Q: A leucine sits on a loop beside a partly hydrophobic helical face of the target, a response regulator receiver domain-containing protein from Pseudorhodoferax. How does a minibinder fare there?

Target: MPYRTFLVEDDPLIRRQMTAMLEEVAGAQIVGIAETEEAAIEAMARIEWDVAVVDLQLRIGSGIGVARAFSERDSSQRLYVVTNHATSEVCECCRALKVDNVFDKLTELDALLDALVSKA

Starting binder: NKKKKLKRHDRIADYKLAQFVSSYNKLDKKEQKKFAKKILKKVKEKTDKDLFQIFLKKVEKFIKENQ

A: That leucine is target Leu106, which binder helices 1 and 2 both reach. All structures and outcomes here are computed, not measured.

Q: Binder Arg11 hydrogen-bonds to target Gln17, pairs with Glu24 and rests on Ala20, Met21 and Val25. How would Arg11→His shift predicted binding?

A: Probably not at all. Histidine keeps only target Glu24 and Val25, without the salt bridge; new contacts from binder Arg8 and Ile12 may compensate.

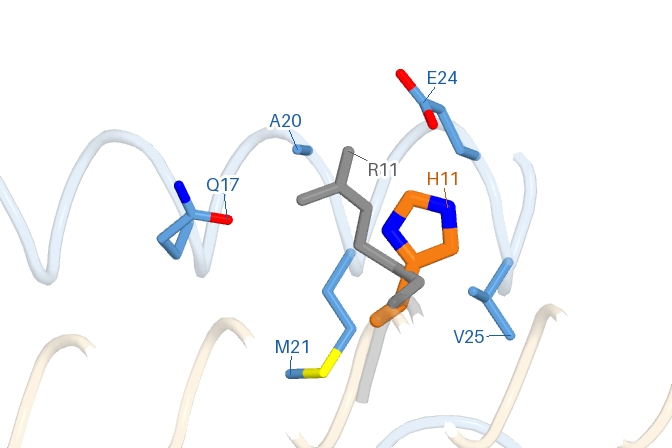
Arg11→His near target Glu24 and Val25, with the old side chain gray, the new one orange and target residues blue. These views use one predicted model apiece and draw its polar contacts as dashes; the text goes by what most predictions agree on, which may be fewer bonds.

Q: Lys42, in helix 2, forms a salt bridge with target Asp104 and touches Thr107. Is Lys42→Arg predicted to bind better?

A: No, comparably. Arginine keeps the charge and both contacts.

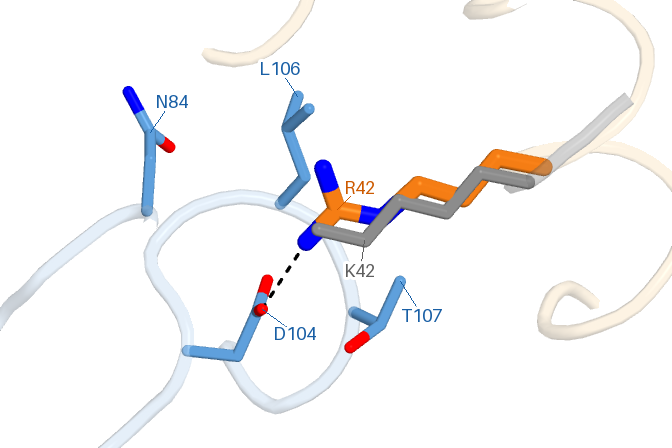
Lys42→Arg beside target Asp104 and Thr107.

Q: Arg8 pairs with target Asp110 and Asp114 and touches Val25. Does modelled binding drop with Arg8→Asn plus Lys42→Asn?

A: It is predicted to stay level. Both positions lose their salt bridges, suggesting these are dispensable here.

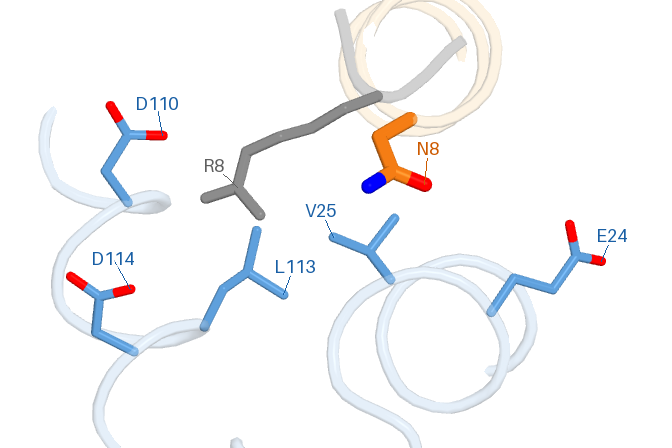
Arg8→Asn near target Val25, Asp110 and Asp114.

Q: Lys16 hydrogen-bonds to the target's Leu106 backbone and lies against Leu106 and Leu109. Would Lys16→Arg with Arg11→His be expected to raise or lower binding?

A: Most likely neither. Arg16 loses target Leu109 but preserves the hydrogen bond, while His11 covers arginine's patch without its polar bonds.

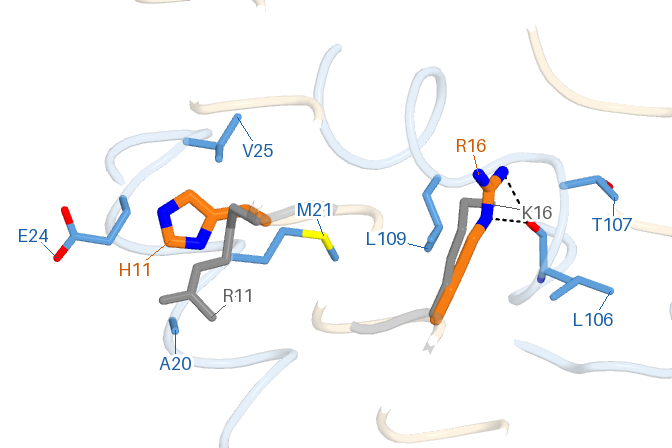
Arg11→His and Lys16→Arg with target Met21, Glu24 and Leu106.

Q: What would Arg8→Lys with Lys42→Arg do, at those two salt-bridging positions?

A: Binding is predicted to hold steady. Arg42 still pairs with target Asp104; Lys8 touches only Val25, again suggesting its salt bridges are optional.

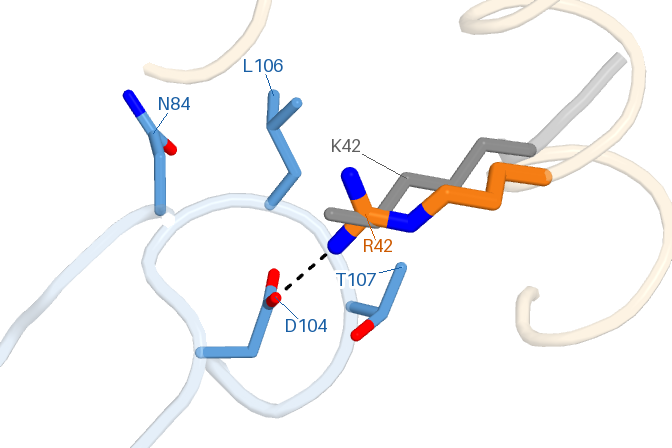
Lys42→Arg near target Asp104 and Thr107.

Q: Binder Asp14 only grazes target Gln17. Is Asp14→Glu a better candidate?

A: It is predicted comparable. The longer acid still just brushes Gln17.

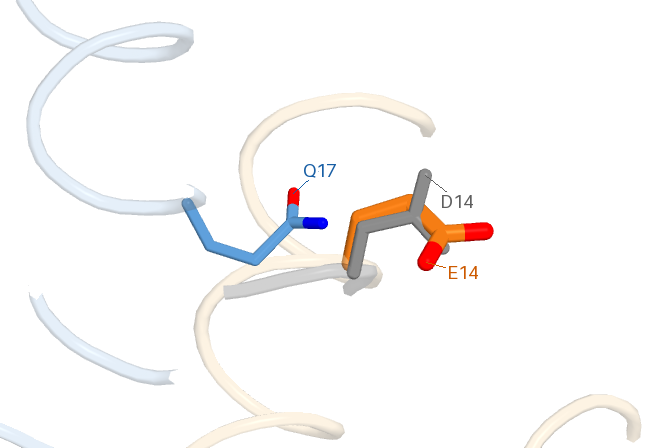
Asp14→Glu beside target Gln17.

Q: Ile39 rests against target Leu106. Does Ile39→Val, together with Asp14→Glu, reduce computed binding?

A: No change is predicted. The shorter valine scarcely reaches Leu106, a loss this design apparently tolerates.

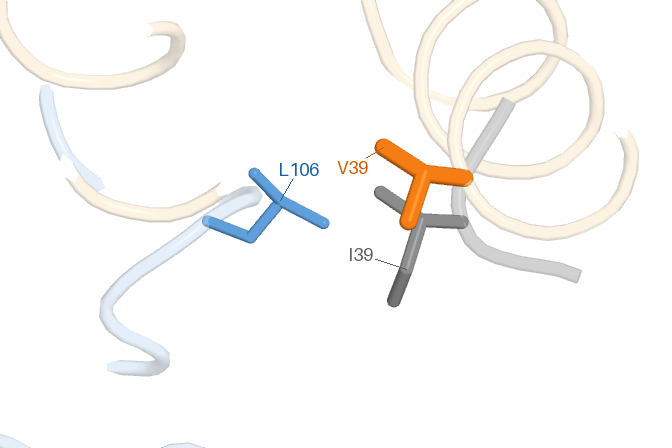
Ile39→Val beside target Leu106.

Q: Which way would Asp14→Asn with Lys42→Ile move predicted binding, replacing the acid near target Gln17 and the lysine paired with Asp104?

A: Up, most likely, making this the best design so far. Ile42 trades the salt bridge for packing against target Leu106, while Asn14 remains marginal. Burying the leucine could help, as could removing a negative charge near an acidic target; neither substitution is tested alone.

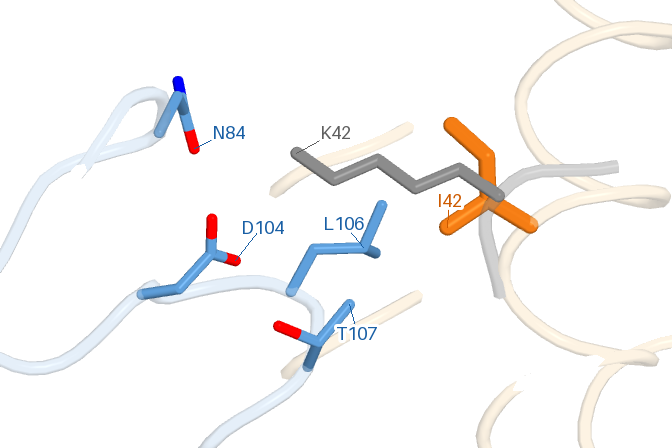
Lys42→Ile near target Asp104, Leu106 and Thr107.

Q: In that design, binder Ile12 contacts target Leu109 and Leu113. How would Ile12→Gln affect modelled binding?

A: It would probably strengthen. Glutamine retains both leucines and adds a hydrogen bond to target Asp110, plausibly suiting this border between hydrophobic and charged surface. The best design so far now carries Asn14, Ile42 and Gln12.

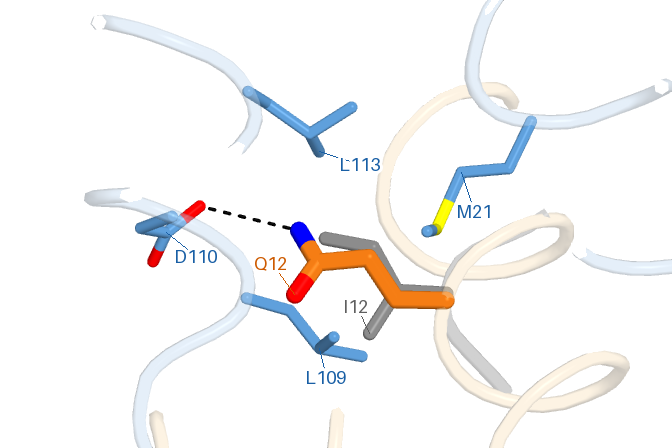
Ile12→Gln among target Leu109, Asp110 and Leu113.

Q: Gln19 touches target Ile14 and Lys105 and hydrogen-bonds to the latter's backbone. Is Gln19→Val an improvement?

A: No, it is predicted similar. Valine loses the bond but reaches target Leu106, while binder Ile42 and Val43 lose that leucine, perhaps an even exchange.

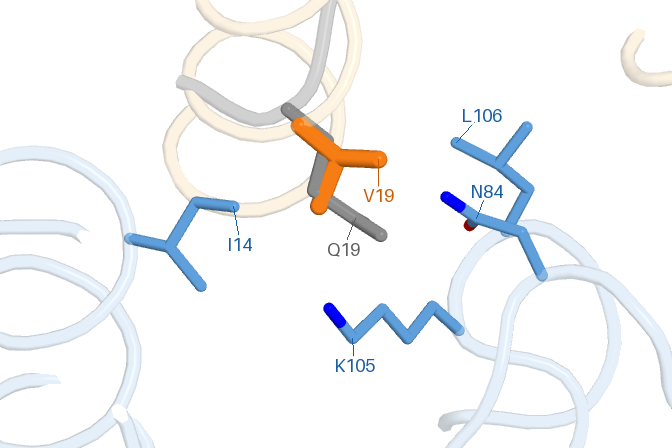
Gln19→Val near target Ile14, Lys105 and Leu106.

Q: Phe35, in helix 2, has no lasting target contact. Is Phe35→Tyr expected to cost any binding?

A: Predicted binding stays level. Tyrosine also remains off the interface.

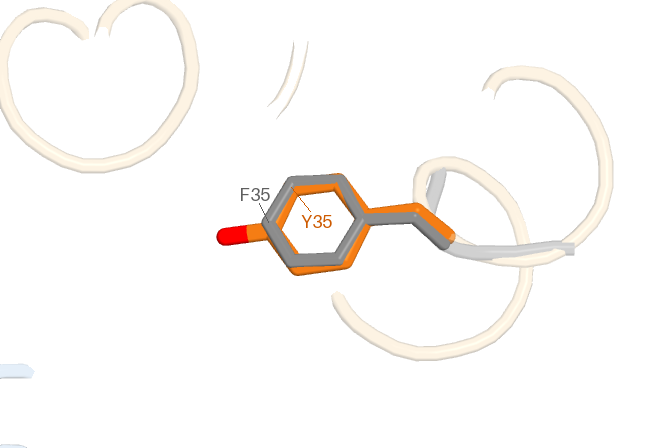
Phe35→Tyr, with no target residue close enough to draw.

Q: Lys16 still meets target Leu106 and Leu109, bonding to the Leu106 backbone. Would Lys16→Glu be expected to raise or lower binding?

A: It is predicted to lower it sharply. That hydrogen bond and the Leu109 contact disappear, as does binder Gln19's backbone bond. Lysine and arginine can donate to a backbone carbonyl; glutamate cannot, which may explain the difference.

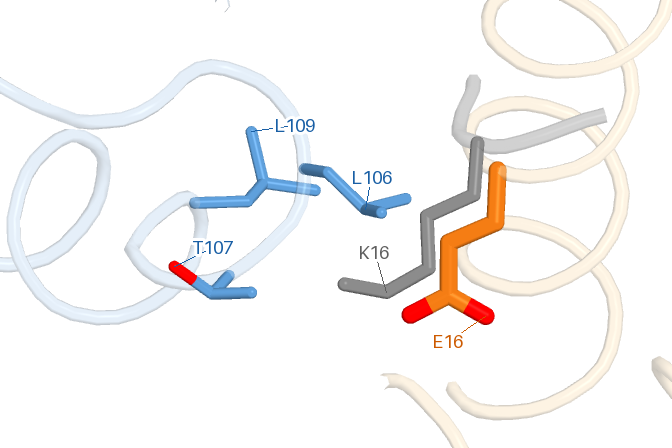
Lys16→Glu near target Leu106, Thr107 and Leu109.

Q: Binder Asp48 sits in a loop with no stable target contact. How would Asp48→Asn shift predicted binding alongside Gln19→Val, beside target Lys105?

A: It would likely weaken greatly. Val19 loses target Lys105, and binder Ile39, Ile42 and Val43 all lose Leu106. Val19 alone is tolerated, implicating Asn48 or the combination, though Asn48 has no contacts to explain why.

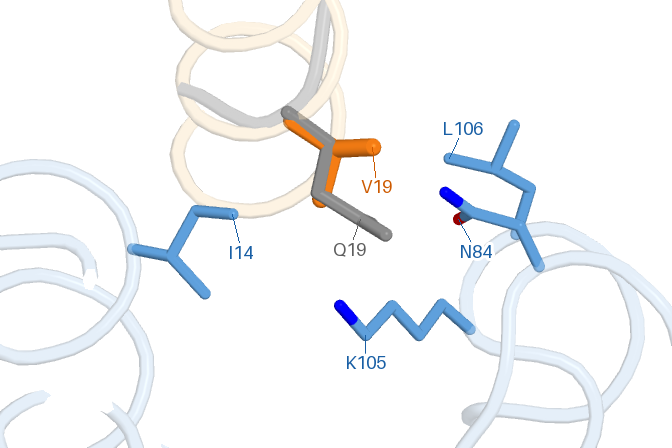
Gln19→Val with target Ile14, Lys105 and Leu106.

Q: Arg11 now spans target Ala20, Met21 and Val25 and pairs with Glu24; Asn14 skims Gln17. Is Arg11→His with Asn14→His better?

A: No, it is predicted far worse. No reliable bound arrangement emerges, so contacts offer no explanation. His11 is tolerated in the starting design, leaving His14, the pairing or the changed background as possible causes.

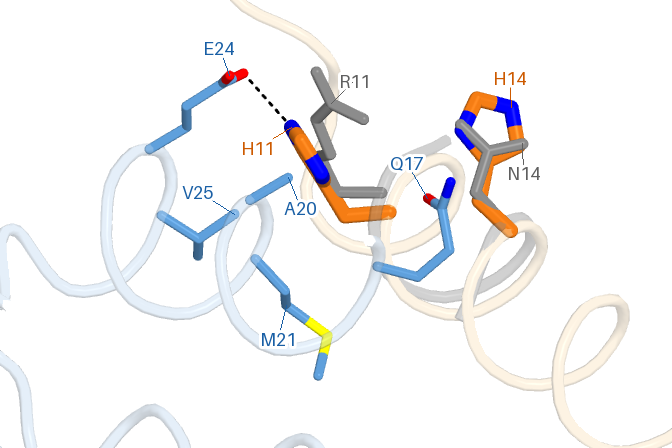
Arg11→His and Asn14→His with target Gln17, Met21 and Glu24.

Q: Does computed binding fall with Arg11→Ser alone, on that same patch?

A: Yes, steeply, in the prediction. Serine touches only target Met21, and is probably too small to cover the patch or reach Glu24.

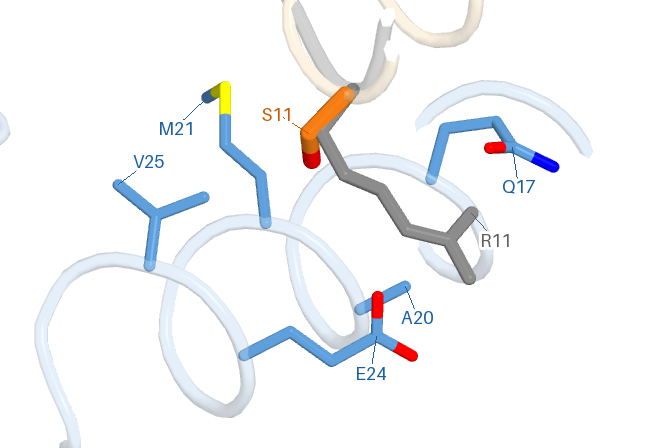
Arg11→Ser near target Met21, Glu24 and Val25.

Q: Which way would Arg11→Leu move predicted binding, combined with Ile39→Val next to target Leu106?

A: Far down, most likely. Leu11 touches target Glu24 and Val25 but loses Ala20, Met21 and the salt bridge; Val39 hardly meets Leu106. Earlier tolerance of Val39 points toward Leu11, without isolating it.

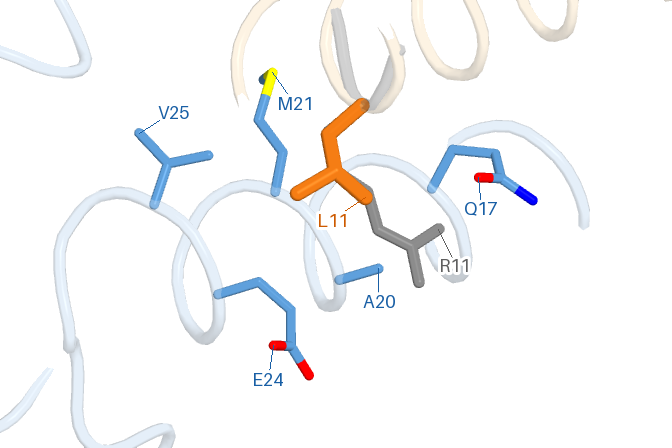
Arg11→Leu near target Ala20, Met21, Glu24 and Val25.

Q: Which design comes out best overall?

A: The one carrying Ile12→Gln, Asp14→Asn and Lys42→Ile. It is predicted to bind far better than the start, with a confidently modelled interface.

Final binder: NKKKKLKRHDRQANYKLAQFVSSYNKLDKKEQKKFAKKILKIVKEKTDKDLFQIFLKKVEKFIKENQ

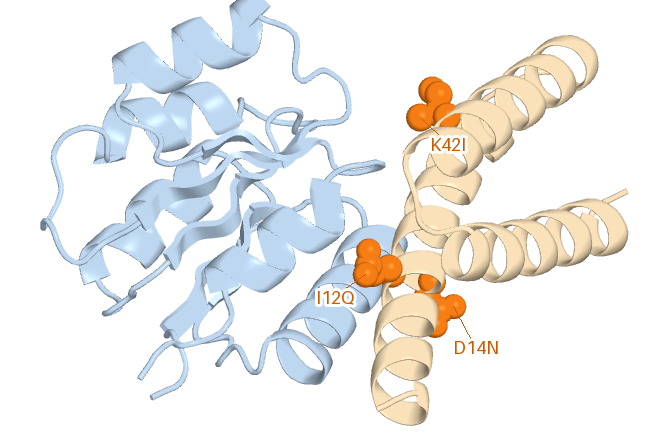
The final complex, with the target pale blue, the binder pale orange and side chains differing from the start as orange spheres.

Q: So what does this target want from a binder?

A: The predictions favor helix 1 lying along the target's helical face. Binder Tyr15 covers target Ile14, Gln17, Met18, Met21, Lys105 and Leu109. Binder Ala18 and Val21 meet target Leu13, and Ser22 bonds to target Asp11, although none of these four binder positions is varied.

They favor a long, positive arginine at binder position 11, reaching target Glu24 across a hydrophobic patch, and glutamine at 12, combining packing with a bond to Asp110. Position 16 suits a positive hydrogen-bond donor for the Leu106 backbone. In helix 2, hydrophobic residues at 39, 42 and 43 gather around that leucine, with Ile42 favored in company with neutral Asn14.

Positions 8 and 35 appear tolerant of the substitutions tried, as does 19 when changed alone. The predictions argue against glutamate at 16 and serine at 11, and against the pairs His11 with His14, Leu11 with Val39, and Val19 with Asn48.